The target is a DUF1330 domain-containing protein from Acinetobacter.

Target sequence: MSAYIILIRKELKNKDEMKTYTTLARQASQGFNAEPIVFYGQSIALENIESDGVAIIKFSSMQEAQDWYRSDAYQQAKKHRDLAGEYIVILTEGLS

Starting minibinder: SHPKLKLLKELRASLNFKELTVYDAAMFDIRQEWRKKGKGLSIDEYQEKNIDEVIEYIKREIAK

Predicted starting complex, target first:
Amino acid sequence: MSAYIILIRKELKNKDEMKTYTTLARQASQGFNAEPIVFYGQSIALENIESDGVAIIKFSSMQEAQDWYRSDAYQQAKKHRDLAGEYIVILTEGLS
Amino acid sequence: SHPKLKLLKELRASLNFKELTVYDAAMFDIRQEWRKKGKGLSIDEYQEKNIDEVIEYIKREIAK
């Protein structure tokens, strides 16, 4: 079963930290079957949330997505994401 | 309608992932300028009105 990490960026606060995060997060994903399928294109917050962008990363399984998230490399990247802005992050199983 | 915004969408569609990160950072700067100077306009209206400057800024940031 495929799995999806959904990042809802509520507010970007520091673009330089965001750039550093993105570089390090891409490096952290290079041992995983991680495929960005949505990456901060036009988005519209239709109900009950403020957002300035959305990313969705497809993984081959819930376990692979969890291993990526918990990896030392990703957690180092996340320190920069925490400085870059406020996010809601959800991991969810796909249909297939 | 905002016909000139197609130019911005075409620019974005041409970018690789490293360049998309720079694009996203540049859009943050453009949104900050809109908040200062574009009162009474939506972000889309502001970008349409200033499309040449918006595209030039983004290209300059990507070229760094």
């Amino acid at each position: 079963m495929s799995a999806y990490i959904i990042l809802i960026r509520k507010e970007l606060k520091n673009k330089d930290e965001m750039k550093t995060y993105t570089t390090l997060a891409r490096q952290a994903s290079q041992g995983f079957n991680a495929e960005p399928i949505v990456f901060y294109g036009q988005s519209i917050a239709l109900e009950n949330i403020e957002s300035d962008g959305v990313a969705i990363i497809k993984f081959s399984s819930m376990q692979e997505a969890q291993d990526w998230y918990r990896s030392d490399a990703y957690q180092q990247a996340k320190k920069h994401r925490d400085l870059a802005g406020e996010y809601i992050v959800i991991l969810t199983e796909g249909l297939s | 309608s905002h016909p000139k915004l197609k130019l911005l969408k075409e620019l974005r569609a041409s970018l690789n992932f490293k360049e998309l990160t720079v694009y996203d950072a540049a859009m943050f700067d453009i949104r900050q300028e809109w908040r200062k100077k574009g009162k009474g306009l939506s972000i889309d209206e502001y970008q349409e009105k200033n499309i040449d400057e918006v595209i030039e800024y983004i290209k300059r940031e990507i070229a760094k």

Every structure and outcome here comes from computational prediction, with nothing measured at the bench.

Round 1 makes K18D and T21V in the binder. Lys18 only grazes target Arg26, while Thr21 rests against target Lys19 and Thr22. With these mutations, binding is predicted to be better, and the variant becomes the incumbent, the design that later mutations build on. Asp18 forms a salt bridge with target Arg26, Val21 meets target Lys19 and Phe39, and binder Phe28 picks up target Lys13. Both the charge reversal and the more hydrophobic valine could contribute.

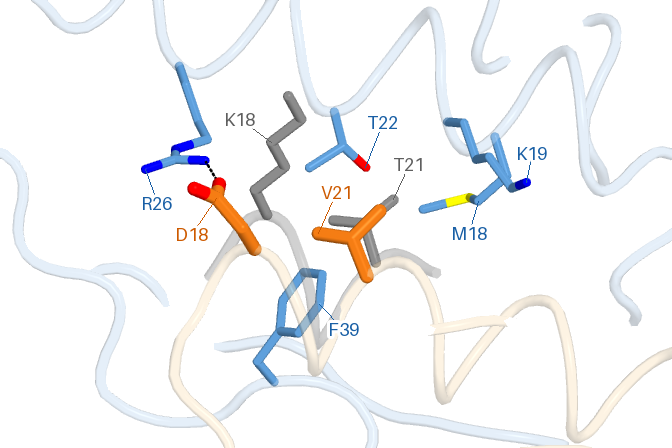
K18D and T21V, with old side chains in gray, new ones in orange, and target residues including Lys19, Arg26 and Phe39 in blue. Dashes in these pictures mark polar contacts in a single prediction; a bond that most other predictions lack is treated as absent in the text.

Round 2 tries F17I and D18Y. Binder Phe17 lies against target Thr22, Arg26, Pro36 and Phe39, and Asp18 pairs with that same arginine. The mutations severely compromise predicted affinity. No reliable binding pose emerges, but giving up both an aromatic contact and a salt bridge is a plausible cause.

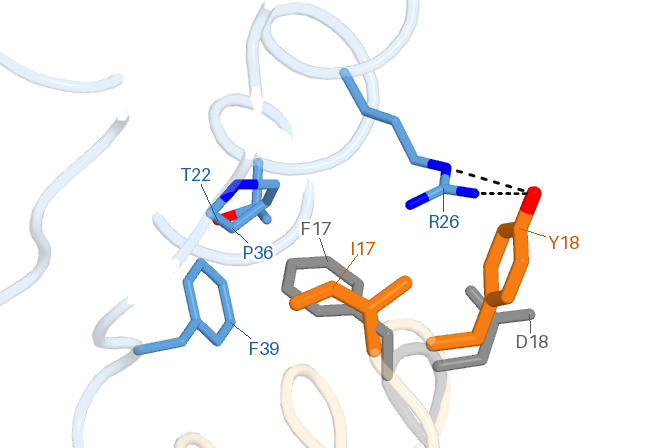
F17I and D18Y beside target Thr22, Arg26, Pro36 and Phe39.

Round 3 combines F28D and R31W. Binder Phe28 covers target Leu12, Lys13 and Lys15, while Arg31 forms a salt bridge with target Asp52, close to the like-charged target Arg9. This binder is expected to stick far worse than the incumbent. Its placement is uncertain, though aspartate seems a poor substitute for a hydrophobic ring, and tryptophan cannot supply arginine's charge.

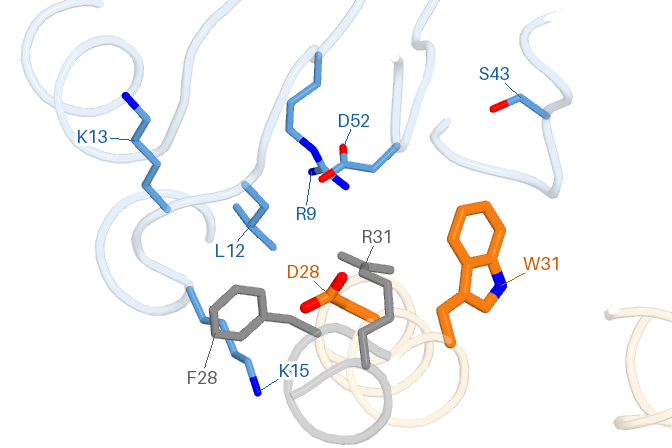
F28D and R31W with target Arg9, Leu12, Lys13, Lys15 and Asp52.

Round 4 tests A25S and F28V. Binder Ala25 touches target Lys15, at the patch Phe28 covers. Scored against the target, the variant shows a loss in computed affinity. Ser25 keeps its contact, but Val28 reaches only target Leu12. Binder Arg31 also trades its salt bridge with target Asp52 for a backbone hydrogen bond. Reduced coverage may explain the loss, despite a new salt bridge from binder Glu61 to target Lys15.

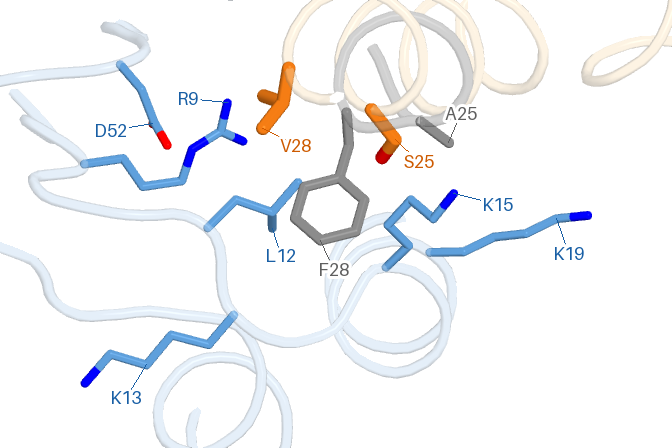
A25S and F28V near target Leu12, Lys13, Lys15 and Lys19.

Round 5 brings K9H and F17Y. Binder Lys9 hydrogen-bonds to target Gln42, and Phe17 sits in the patch around target Pro36. Introducing the pair lowers predicted affinity. His9 makes no lasting contact, and Tyr17 retains only target Pro36. The added hydroxyl may fit poorly there, although the lost hydrogen bond could matter too.

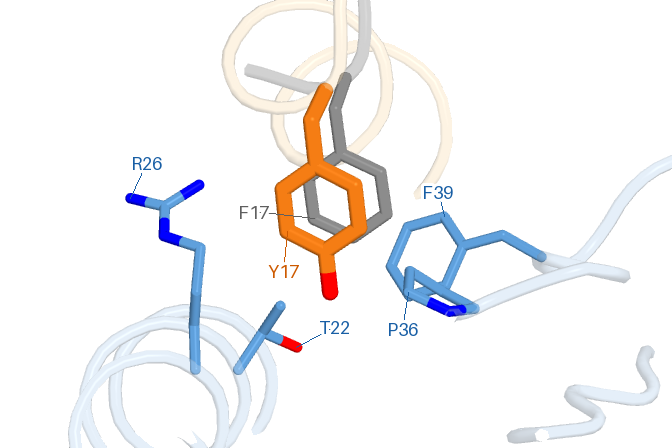
F17Y with target Thr22, Arg26, Pro36 and Phe39.

Round 6 makes L20K and R31M. Binder Leu20 leans on target Phe39, and Arg31 pairs with target Asp52. Afterward, the modelled binder holds on much more loosely than the incumbent. Neither new side chain engages the target steadily, and binder Asp24 loses target Arg9 and Tyr40. Adding charge at a hydrophobic contact while removing it from a salt bridge apparently unsettles neighboring contacts too.

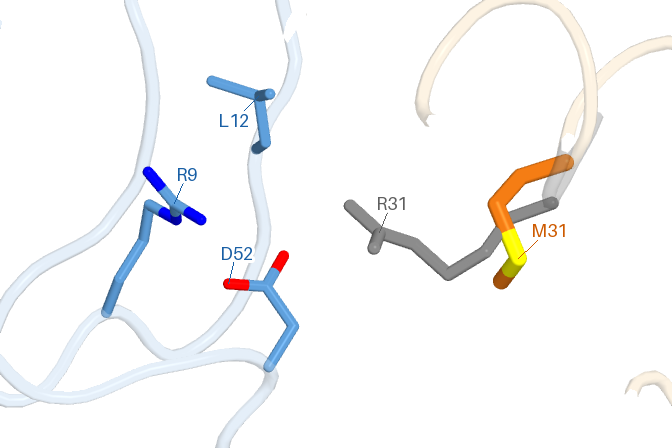
R31M near target Arg9, Leu12 and Asp52.

Round 7 tries K9S and R12V in the binder's first helix. Lys9 hydrogen-bonds to target Gln42, and Arg12 to the backbone of target Phe39. With both made, binding is predicted to improve, giving a new incumbent. Ser9 still bonds to target Gln42, and Val12 settles against target Gly41 and Gln42. Binder Tyr23 now reaches target Gly41, and binder Arg35 pairs with target Glu11, though some packing on target Lys15 and Lys19 is lost. Shorter side chains may let the helix sit closer to the target's loop.

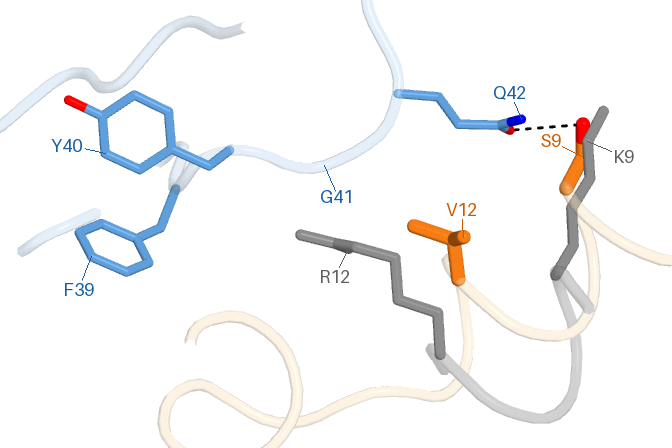
K9S and R12V alongside target Phe39, Tyr40, Gly41 and Gln42.

Round 8 pairs V12N with V22T. Binder Val12 touches target Gly41 and Gln42, whereas Val22 has no consistent partner. The mutations leave predicted affinity about unchanged, so the incumbent stays. Asn12 merely brushes target Gly41, binder Tyr23 loses that glycine, and Thr22 remains out of contact. Valine's packing at position 12 therefore seems dispensable.

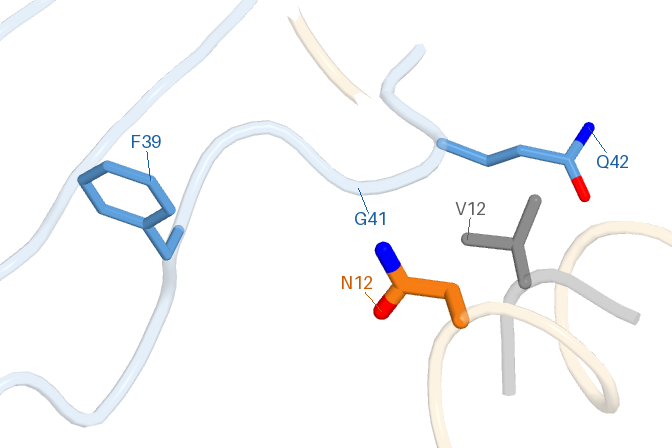
V12N beside target Phe39, Gly41 and Gln42.

Round 9 tests Y23I and R31N. Binder Tyr23 lies on target Gly41, and Arg31 bridges to target Asp52. The resulting binder is predicted to stick much less well than the incumbent. It has no dependable pose, but isoleucine lacks the flat ring and asparagine lacks the reach and charge, so either could be responsible.

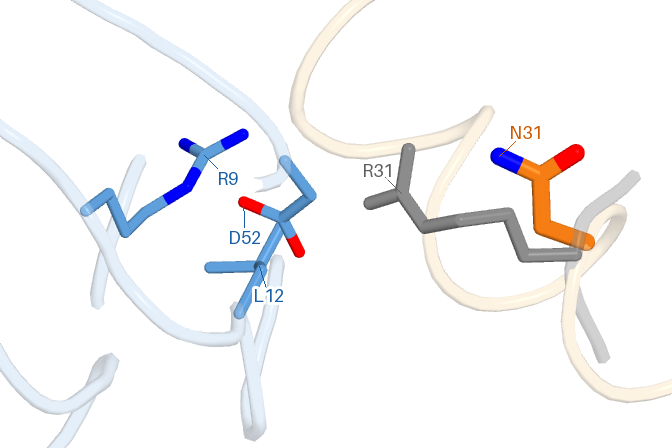
R31N laid onto the earlier design's pose, with target Arg9, Leu12 and Asp52.

Round 10 makes A25D and R31Y, at binder residues touching target Lys15 and Asp52, respectively. The computed result is a large loss in affinity. The binder cannot be placed with confidence. Tyrosine cannot form the salt bridge, and any attraction between Asp25 and target Lys15 is apparently too little to compensate.

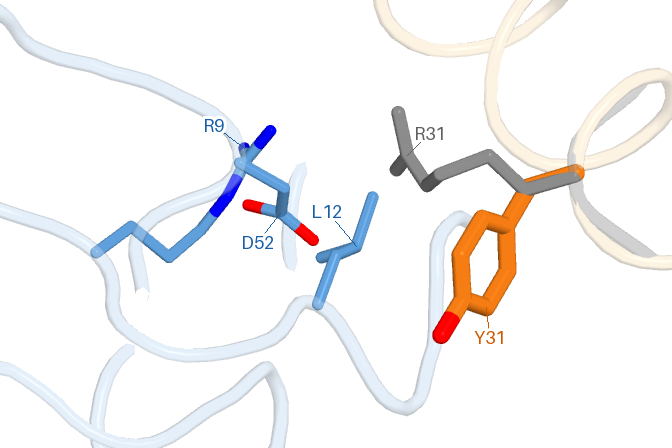
R31Y overlaid on the earlier design's pose, near target Arg9, Leu12 and Asp52.

Round 11 tries N16T in a binder loop and Q47L in its third helix. Neither original residue has a steady target contact. Introducing them keeps predicted affinity about level, and the incumbent is retained. The replacements also stay clear of the target, which probably explains the tolerance.

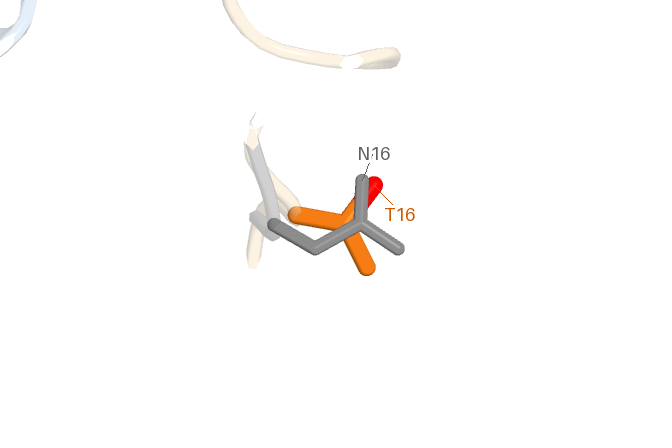
N16T, with no target residue near enough to draw.

Round 12 combines A25S and D29N. Binder Ala25 rests on target Lys15, and Asp29 forms a salt bridge with it. After these mutations, the binder is expected to hold on more loosely than the incumbent. Ser25 only skims target Lys15 and Lys19, and Asn29 hardly reaches Lys15. Losing the charge pair is a likely factor, but the serine may share the blame.

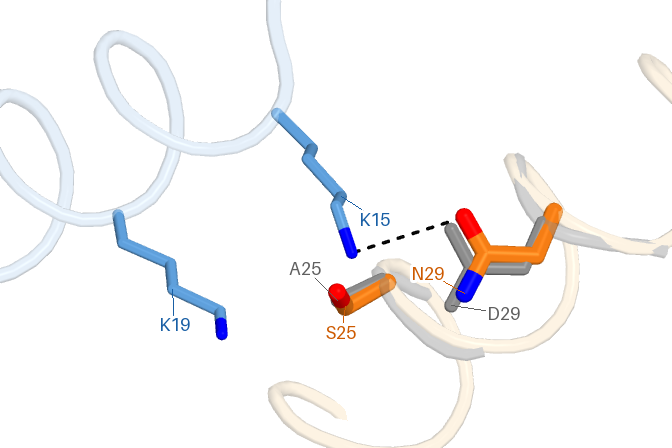
A25S and D29N with target Lys15 and Lys19.

Round 13 brings L8Y and R35K. Binder Leu8 just grazes target Gln42, and Arg35 pairs with target Glu11. With these changes, binding is predicted to be better, and this becomes the incumbent. Tyr8 lies against target Gln42, while Lys35 preserves the salt bridge. The ring plausibly offers the glutamine a broader surface, though neither mutation is tested alone.

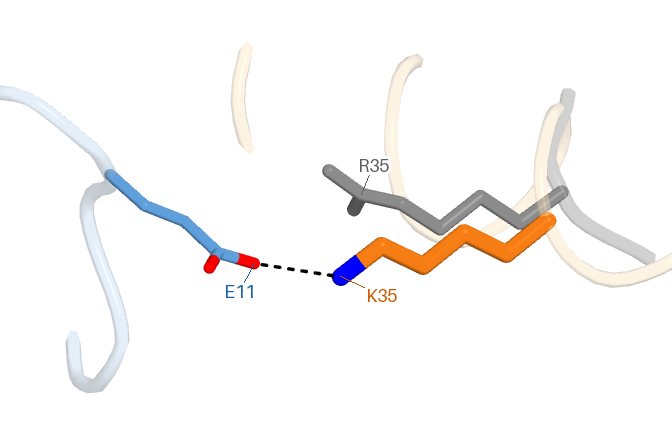
R35K beside target Glu11.

Round 14 makes Y8L and K35A, at the binder residues contacting target Gln42 and Glu11. The mutations compromise modelled affinity. Leu8 again makes only glancing contact with the glutamine, and Ala35 has no stable partner. Reduced packing, the missing salt bridge or both could account for this.

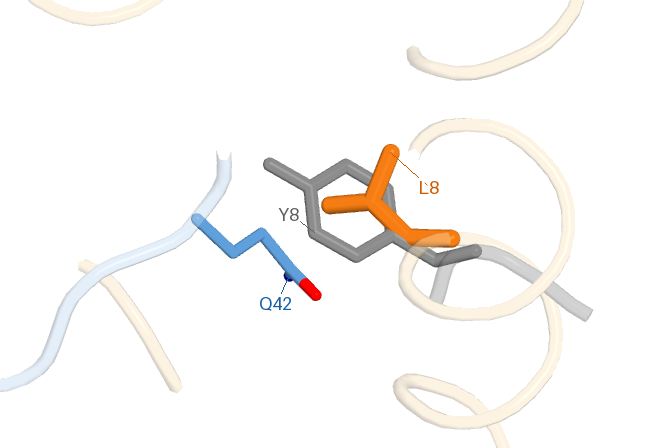
Y8L beside target Gln42.

Round 15 tests F17L and R31I. Binder Phe17 spans target Thr22, Arg26, Pro36 and Phe39, and Arg31 pairs with target Asp52. This binder is predicted to stick far worse than the incumbent. Leu17 keeps target Pro36 and Phe39 but misses the helical side of the patch, and Ile31 makes no lasting contact. Hydrophobicity alone seems unable to replace the original shape and charge.

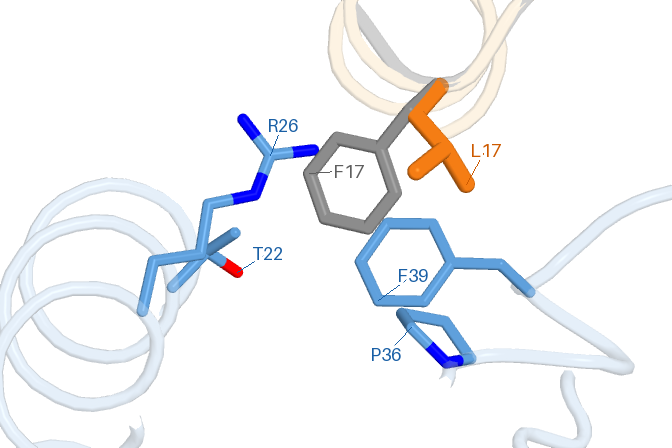
F17L with target Thr22, Arg26, Pro36 and Phe39.

Round 16 tries Y23Q and D29I. Binder Tyr23 covers target Gly41, and Asp29 pairs with target Lys15. Evaluated against the target, the variant shows a steep drop in predicted affinity. There is no trustworthy pose to inspect. Since the glycine contact disappears at no evident cost in round 8, the lost charge or another role of the tyrosine may matter more.

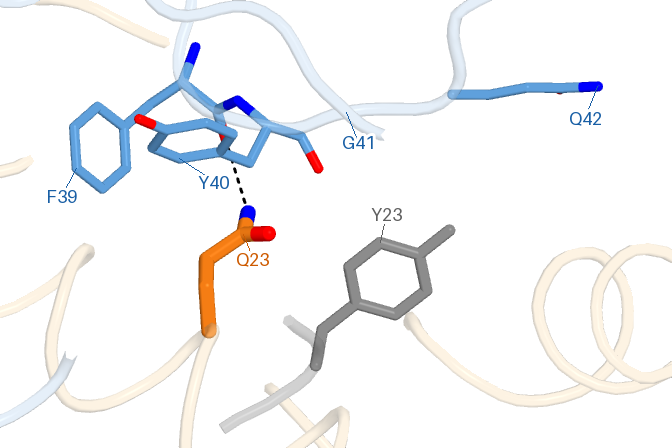
Y23Q near target Phe39, Tyr40, Gly41 and Gln42.

Round 17 combines D24L and F28W. Binder Asp24 forms a salt bridge with target Arg9 and touches target Tyr40, while Phe28 covers target Leu12, Lys13 and Lys15. Introducing both sharply lowers computed affinity. No convincing complex results. Leucine cannot pair with the arginine, and tryptophan may be too bulky for its patch.

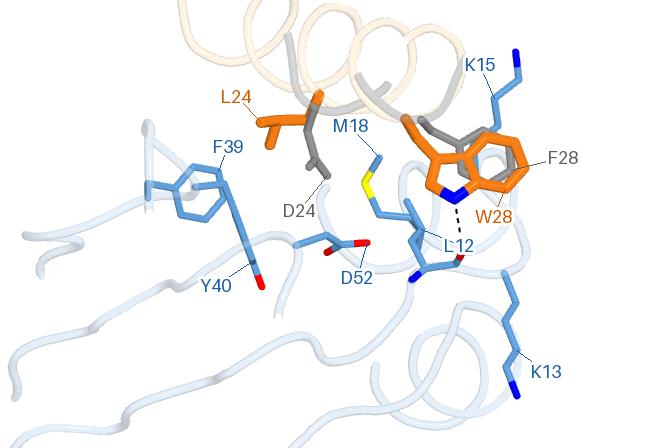
D24L and F28W among target residues including Leu12, Lys13, Lys15 and Tyr40.

Round 18 makes F17L and D24M. Binder Phe17 occupies the patch around target Pro36, and Asp24 contacts target Arg9 and Tyr40. Afterward, the binder is predicted to hold on more loosely than the incumbent. Leu17 keeps only target Phe39. Met24 nestles against target Met18, Phe39 and Tyr40, but the salt bridges to target Arg9 and Asp52 both vanish. Methionine's packing may partly offset those losses, which could explain a milder drop than in round 15.

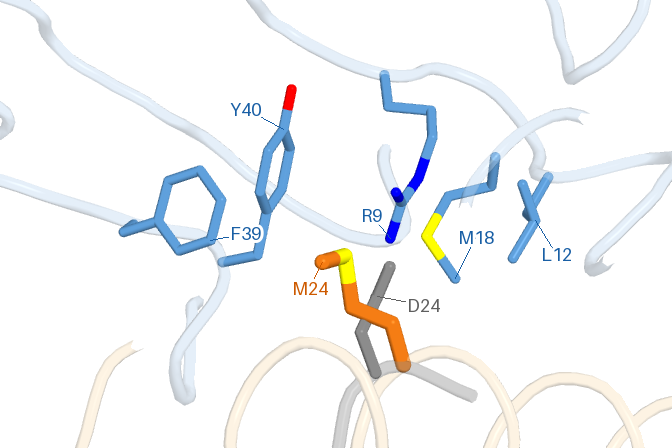
D24M with target Arg9, Leu12, Met18, Phe39 and Tyr40.

The best design overall is the incumbent from round 13. It carries L8Y, K9S, R12V, K18D, T21V and R35K, and is predicted to bind far better than the start, with a confidently modelled interface.

Final sequence: SHPKLKLYSELVASLNFDELVVYDAAMFDIRQEWKKKGKGLSIDEYQEKNIDEVIEYIKREIAK

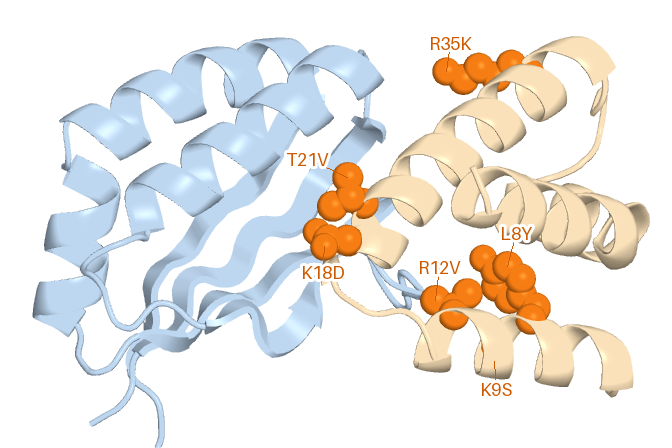
The final complex, with the target in pale blue, the binder in pale orange and side chains that differ from the start as orange spheres.

Against this target, the predictions favor an interface carried mainly by the binder's second helix. Its hydrophobic center has Phe17 on target Thr22, Arg26, Pro36 and Phe39, Leu20 and Val21 on target Phe39, and Phe28 on target Leu12, Lys13 and Lys15. Complementary charges surround it: binder Asp18, Asp24 and Asp29 face target Arg26, Arg9 and Lys15, respectively, binder Arg31 faces target Asp52, and lysine or arginine at binder position 35 faces target Glu11. Along the target's Gly41 and Gln42, the favored binder combination is tyrosine at 8 and 23, serine at 9 and a compact residue at 12.

The predictions disfavor variants that replace either phenylalanine, put charge on the hydrophobic contacts or remove the salt bridges. Every variant lacking binder Arg31 fares far worse, although each carries a second mutation, so individual contributions remain inferences. Binder positions 16, 22 and 47, which make no steady target contact, appear to tolerate change.